Biochemist: The target is a bacterial histidine kinase: MLSQDDQRRMAQALIHTASDGIVYSDDQGVIRFWNEGAERIFGFTAAEALGKSLDLIIPERQRAIHWEGYARVMATGKSRYEKGALLSVPALHKDGRRISVEFTIVPIHDDQGAMMGMASVMRDVTARFEELKALRKQLAGR

The starting minibinder is: GKYTIRLTREQAETAAEILHLGDEDAEYYSFVLLALLAFTADPEPIVQIDDEAEFREFSRLVREALREAAAQ

Computed backbone of the complex, before any changes:
């Protein structure tokens, strides 16, 4: 059974060294945490991403709908996806290419229960989606 | 004007998955469906689109995706 201190040590190790991307954005959608996984997925270093808007990785067409959604979750403190649901969306790499990212959303609240921001745990699934696109094209050709 | 389509949550999820495998227009509508699902607990959420041409394209893509899923 882990103590509170050991739980904190475990959490810090996981968020910094995990192969998954971990990103935290505040109530304005500004990036405040960007781990090594996020650097691999998106190509931006933490120094480049910290202090930037999430627009950094969101395709332009999707930005308006994304921000409407962000504001609603910040206002209500809730996402209607079940806890742990994985979402797959297009995103942008630093070099401009589109990638596919699978992630979960974790709303973060302060000690008073007010929304502070959102954390995301994410994985690059571009190769999987490219394989699925190719298979789907082959099946549609029949 | 305004145009609507009613989907179950399962239909919206299925359509979003398949549309993500399409072109950039399909990816956009996949994102629209995911955003809708994030903001309502309604078991049969309604998508509303003000532009008739956009609604026709959206509706066509969703129905094609659901038809594809039913054939699998």

Structural biologist: All structures and binding effects here are computed and would need experimental confirmation.

Biochemist: Is the binder with E27V+F31K+L37M predicted to be weaker or stronger?

Structural biologist: Much weaker, with no reliable pose. E27 paired with target R98 and K133, F31 lay against target Q62, I65, H66 and V89, and L37 met target Y81. Losing salt bridges while putting charge into a partly greasy patch may be too much together.

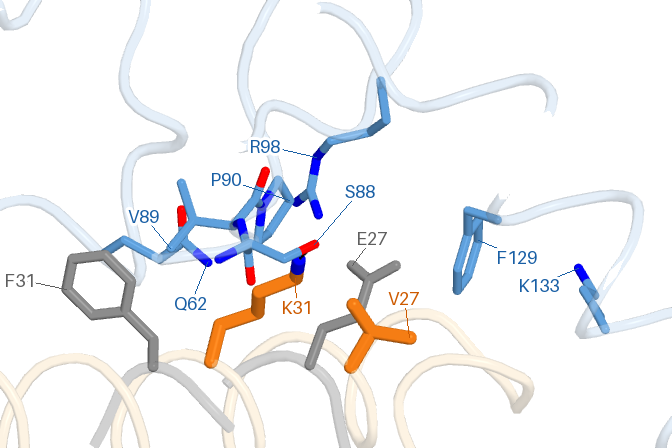
F31K and E27V near target Q62, V89 and R98, with old side chains gray, new ones orange and target residues blue. Throughout, dashed lines are the polar contacts of just the one model drawn; the description keeps to bonds found in a majority of the models.

Biochemist: How would E24K+D25E+E68Q change the modelled interaction?

Structural biologist: It would weaken it, leaving the pose uncertain. The original acids paired with target R98, R61 and R136, respectively. Reversing one charge and neutralising another probably suits these arginines poorly.

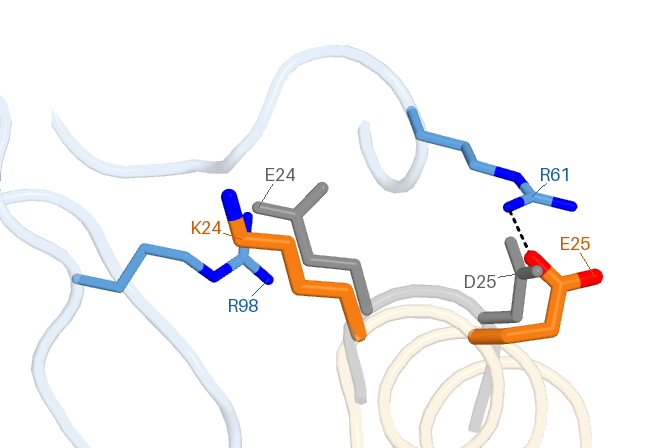
E24K and D25E beside target R61 and R98.

Biochemist: How would you categorise the predicted effect of H20Y+L36Q+S59A?

Structural biologist: Affinity-neutral, so the starting design stays. Like histidine, Y20 rests against target S88, V89, P90 and F129 and hydrogen-bonds to S100, but its backbone partner switches from S88 to V89. Binder positions 36 and 59 make no lasting contact.

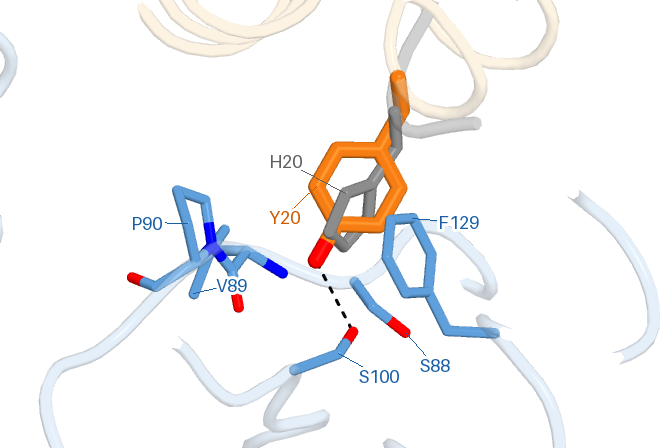
H20Y among target S88, V89, S100 and F129.

Biochemist: Weaker or stronger in the predictions: E13R+H20Y+L34M?

Structural biologist: Stronger, making this the best design so far. Y20 makes those same contacts and also leans on target S100. M34 keeps the backbone hydrogen bond to target Y81, and R13 has no steady partner. Since H20Y also appeared in a neutral design, it cannot take sole credit.

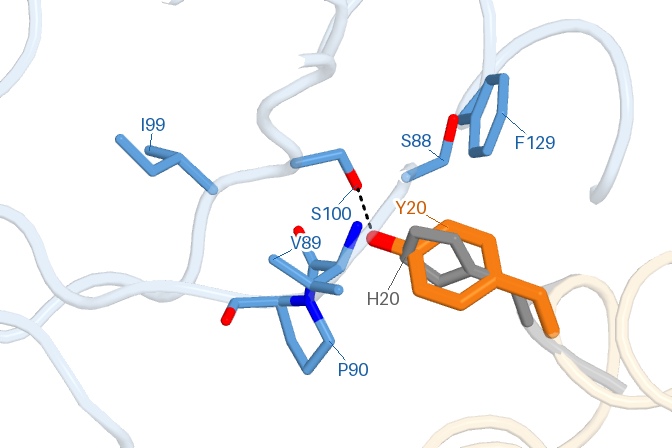
H20Y with target V89, P90, S100 and F129.

Biochemist: What would F31R+T40S+A41L do to predicted binding?

Structural biologist: It likely wouldn't change it, and we keep the previous design. R31 loses target Q62 and H66 but retains I65 and V89, perhaps through its long hydrocarbon stem. In the binder's loop, S40 gives up a faint contact with target R80, which L41 touches as alanine did.

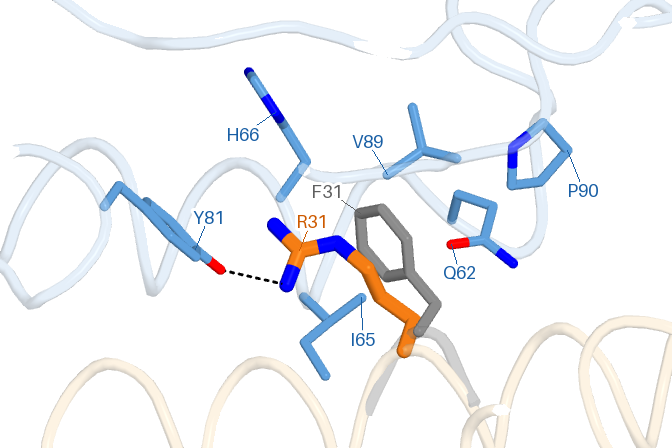
F31R near target Q62, I65, H66 and V89.

Biochemist: Which category is expected for Y28Q+Y29Q+F39E?

Structural biologist: Affinity-reducing. Q28 hydrogen-bonds to target R61 and Q62 but loses I65, and Q29 drops a marginal contact with R61. E39 retains target R72 but loses G69. The new polar bonds apparently cannot replace the aromatic packing.

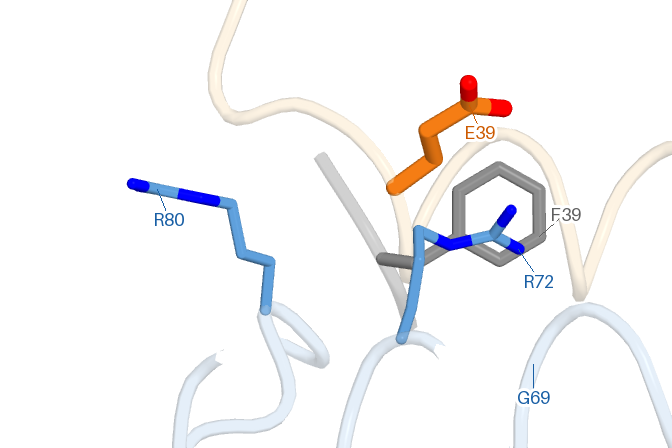
F39E near target G69 and R72.

Biochemist: Does M34F+T40I+A41M come out weaker or stronger?

Structural biologist: Predicted binding is far weaker, without a dependable pose. M34 bonded through its backbone to target Y81, while T40 and A41 bordered target R80. Added bulk may crowd this region, although leucine was tolerated at binder position 41.

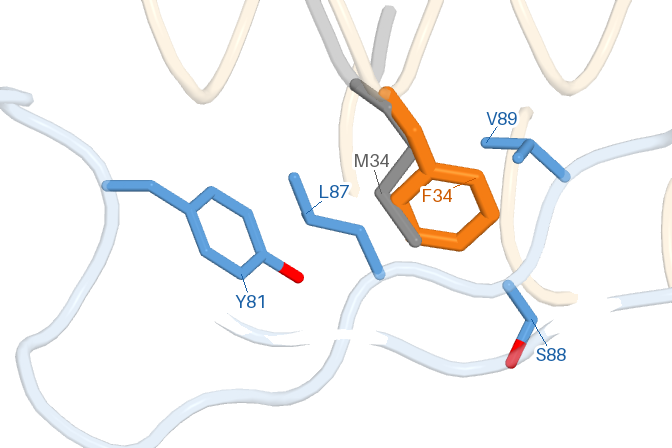
M34F near target Y81, L87 and V89.

Biochemist: How would L37T+A41D+E68V affect the computed interaction?

Structural biologist: It would weaken it. The smaller T37 loses target Y81 and only grazes R80. D41 leaves target R80 despite their opposite charges, and V68 cannot keep the salt bridge to target R136. Any of these losses could contribute.

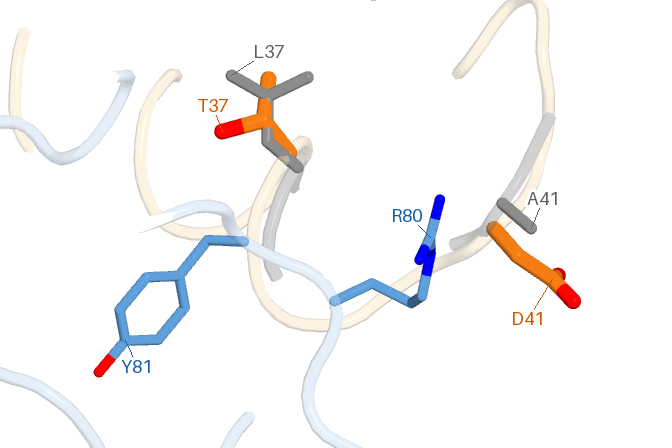
L37T and A41D near target R80 and Y81.

Biochemist: Categorise the prediction for R9N+L21D+A38E.

Structural biologist: Sharply affinity-reducing, and no trustworthy pose emerges. R9 brushed target R80, L21 lay along target K133 and R136, and A38 sat against target Y81, backbone-bonded to R80. Acids may fit poorly where nonpolar side chains nestled, even near positive charges.

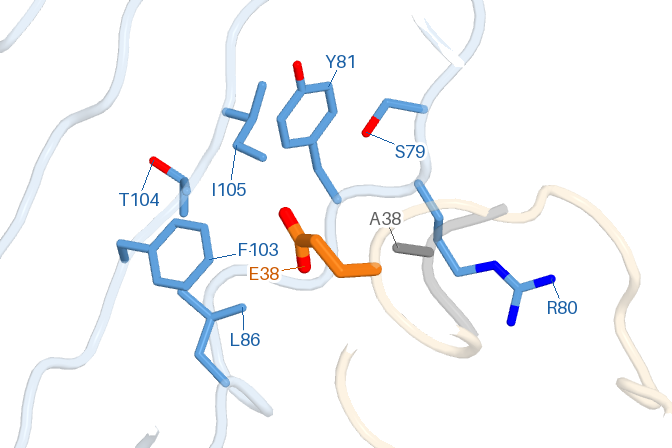
A38E near target R80, Y81 and I105.

Biochemist: Should we expect weaker or stronger binding with Y28F+L36Q+T40S?

Structural biologist: Stronger in the model, so this becomes the best design so far. F28 keeps target R61 and Q62 without the hydroxyl, though it loses I65. Q36 skims target R72, and S40 skims R80. Elsewhere, binder M34 gains target V89 and binder R9 settles against R80, so the benefit may be distributed.

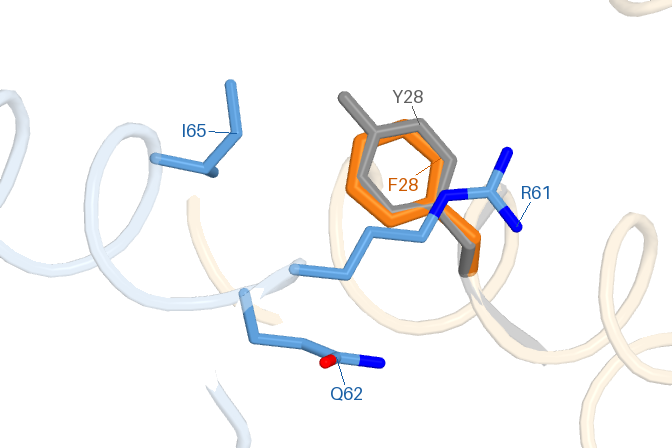
Y28F beside target R61, Q62 and I65.

Biochemist: How would R13E+V32H+S40K alter predicted binding?

Structural biologist: It would weaken it greatly. E13, like arginine, lacks a steady partner, and H32 meets target I65 more fully than valine did. K40 brings positive charge near target R72 and R80, while binder F39 loses target H66 and Y70. Repulsion and poorer packing are plausible causes.

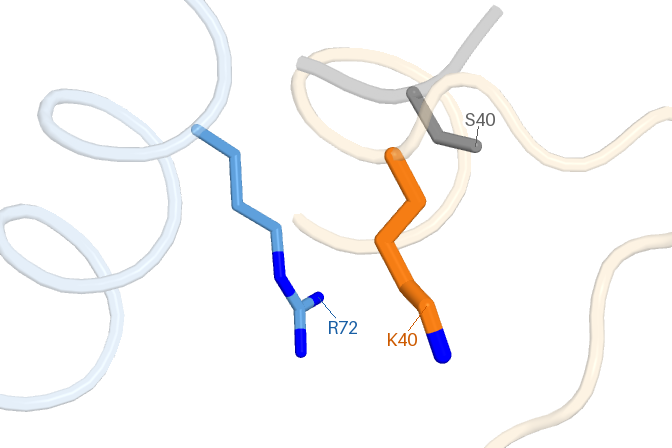
S40K near target R72.

Biochemist: And the predicted category for T4S+Q36E+L61A?

Structural biologist: Affinity-enhancing, and it is now the best design so far. None of the three new residues holds a target contact, and position 36 loses its light touch on target R72. Binder P43 gains target R80, but other contacts disappear, so the interface doesn't readily explain the gain.

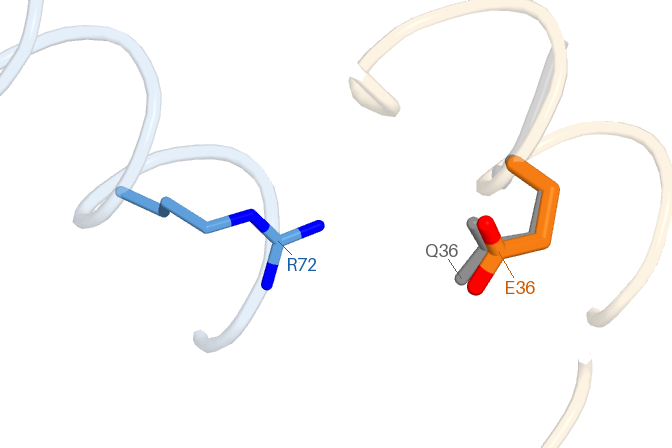
Q36E near target R72.

Biochemist: Weaker or stronger, as modelled: F31Y+F39I+S40E?

Structural biologist: Weaker. Y31 keeps the phenylalanine's contacts and adds target P90. However, I39 loses target H66, Y70 and V73, touching just G69 and R72. E40 trades a backbone bond with target R80 for a salt bridge to R72, which apparently doesn't compensate.

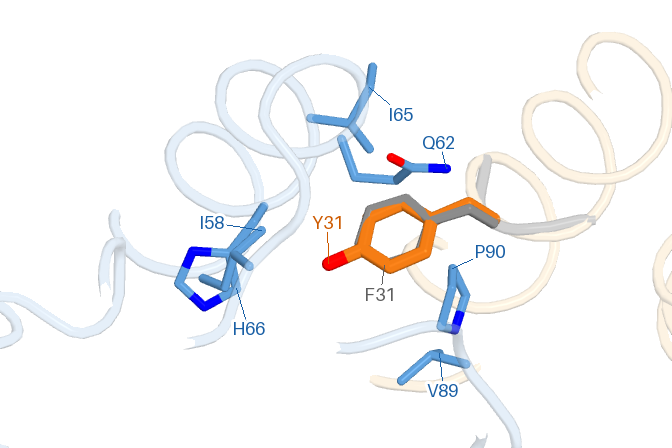
F31Y among target Q62, I65, H66 and P90.

Biochemist: What change is expected from R13Y+I18L+Y20K?

Structural biologist: It would weaken the modelled interaction. Y13 exchanges a hydrogen bond to the target's L86 backbone for contact with A85 and L87, while position 18 still just brushes target R136. K20 reaches target S88 and F129 but loses V89, P90 and S100, suggesting that a flexible chain replaces the ring poorly.

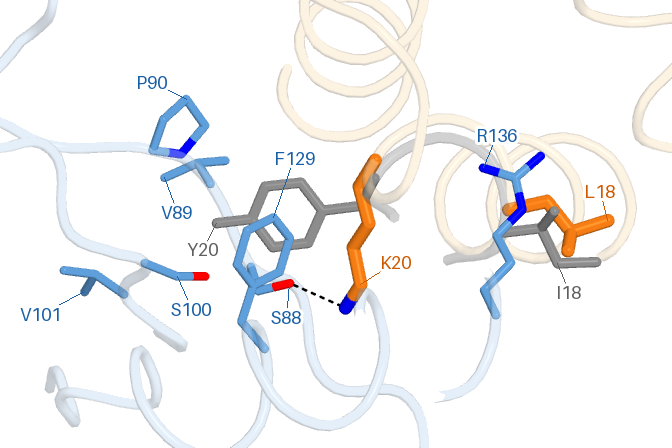
Y20K and I18L with target S88, F129 and R136.

Biochemist: How would you classify R13K+Y20V+L21K from the predictions?

Structural biologist: Strongly affinity-reducing. K13 loses the bond to target L86, and the short V20 loses both of tyrosine's hydrogen bonds. L21 touched target F129, L132, K133 and R136, whereas K21 keeps only L132, perhaps repelled by the basic pair.

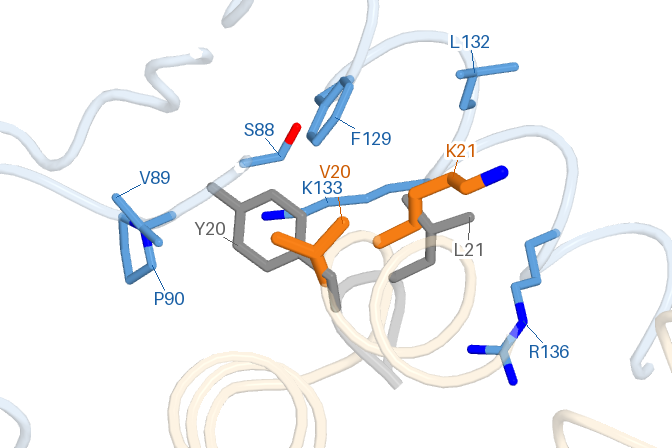
Y20V and L21K near target F129, L132, K133 and R136.

Biochemist: Is Y20W+E27H+A35E computed to bind more weakly or more strongly?

Structural biologist: Far more weakly, and the pose moves. W20 bonds to target S88 instead of V89 and S100, possibly because it is too large for tyrosine's place. H27 loses the salt bridge to target R98. E35 gains a hydrogen bond to target Y81, apparently too little to offset this.

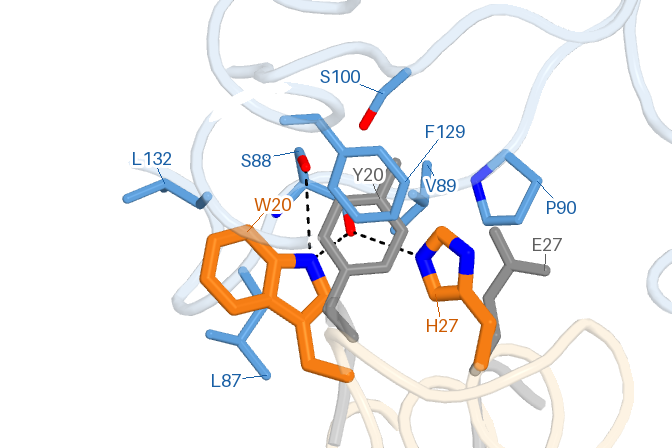
Y20W and E27H near target S88, P90 and F129.

Biochemist: How would R13K+E24R+F39L change the predicted interaction?

Structural biologist: It would weaken it. K13 again loses target L86. E24 only skimmed target R61, whereas R24 puts like charge beside target R98. L39, like isoleucine, misses target H66, Y70 and V73, suggesting that this site prefers a broad ring.

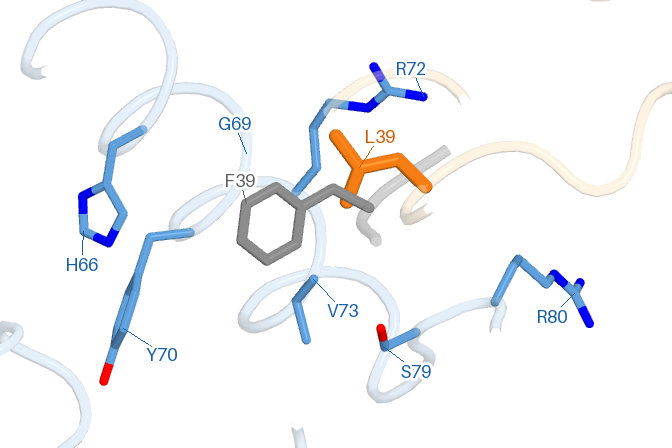
F39L near target H66, Y70, R72 and V73.

Biochemist: Categorise the expected effect of Y20F+F28Y+A41G.

Structural biologist: Affinity-reducing, by a wide margin. F20 retains most ring contacts but has no hydroxyl, and the bonds to target V89 and S100 vanish. Y28 loses target I65, and G41 loses target K78. The missing hydrogen bonds are a plausible cause, though not an isolated one.

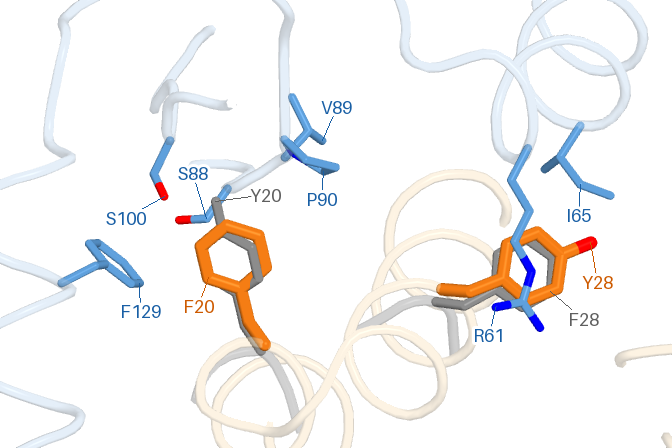
Y20F and F28Y with target R61, I65, V89 and S100.

Biochemist: Weaker or stronger by prediction: R13E+F28Y+S40T?

Structural biologist: Much weaker. E13 loses the bond to target L86, Y28 loses target Q62, and T40 loses the backbone bond to target R80. Each reverses a substitution carried forward earlier, supporting that set without singling one out.

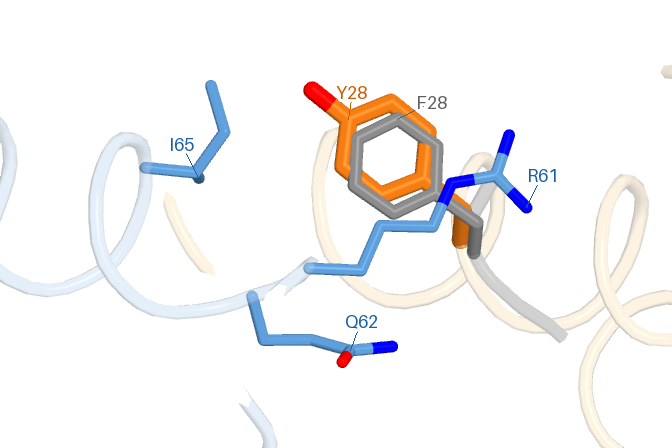
F28Y beside target R61, Q62 and I65.

Biochemist: Which design is best overall?

Structural biologist: The one carrying T4S+E13R+H20Y+Y28F+L34M+L36E+T40S+L61A. It has a confidently modelled interface and is predicted to bind far better than the start: GKYSIRLTREQARTAAEILYLGDEDAEFYSFVLMAELAFSADPEPIVQIDDEAEFREFSRAVREALREAAAQ

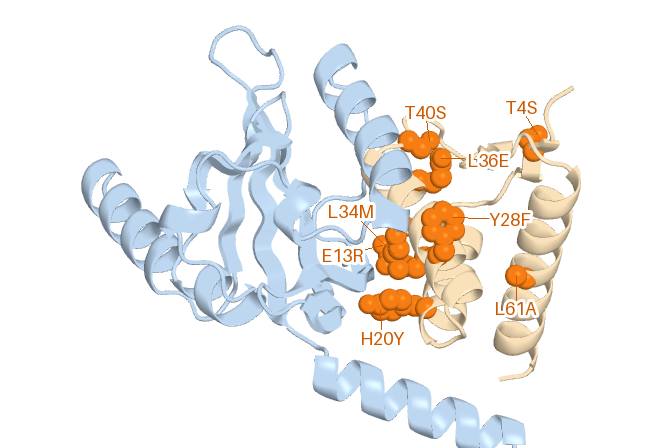
The final complex, with the target pale blue, the binder pale orange and side chains that differ from the start as orange spheres.

Biochemist: What does this target want from a binder?

Structural biologist: The predictions favor rings and nonpolar side chains, flanked by acids. On the binder's first helix, that means tyrosine at 20, hydrogen-bonded to target V89 and S100, leucine at 21 against target F129 and L132, and arginine at 13 reaching the target's L86 backbone.

On the second helix, they favor phenylalanine at 28 against target R61 and Q62 and at 39 against target H66, Y70 and V73, with methionine at 34 along target L87 to V89. Binder F31 covers target I65 and V89, though arginine was tolerated there in one combination. The small binder residues A38 and S40 make backbone bonds with target S79 and R80, and binder D25, E27 and E68 pair with target R61, R98 and R136.

The predictions discourage removing those acids, placing positive charge at binder positions 21, 24 or 40, and replacing Y20 or F39. Because substitutions always came in groups, each individual preference remains an inference.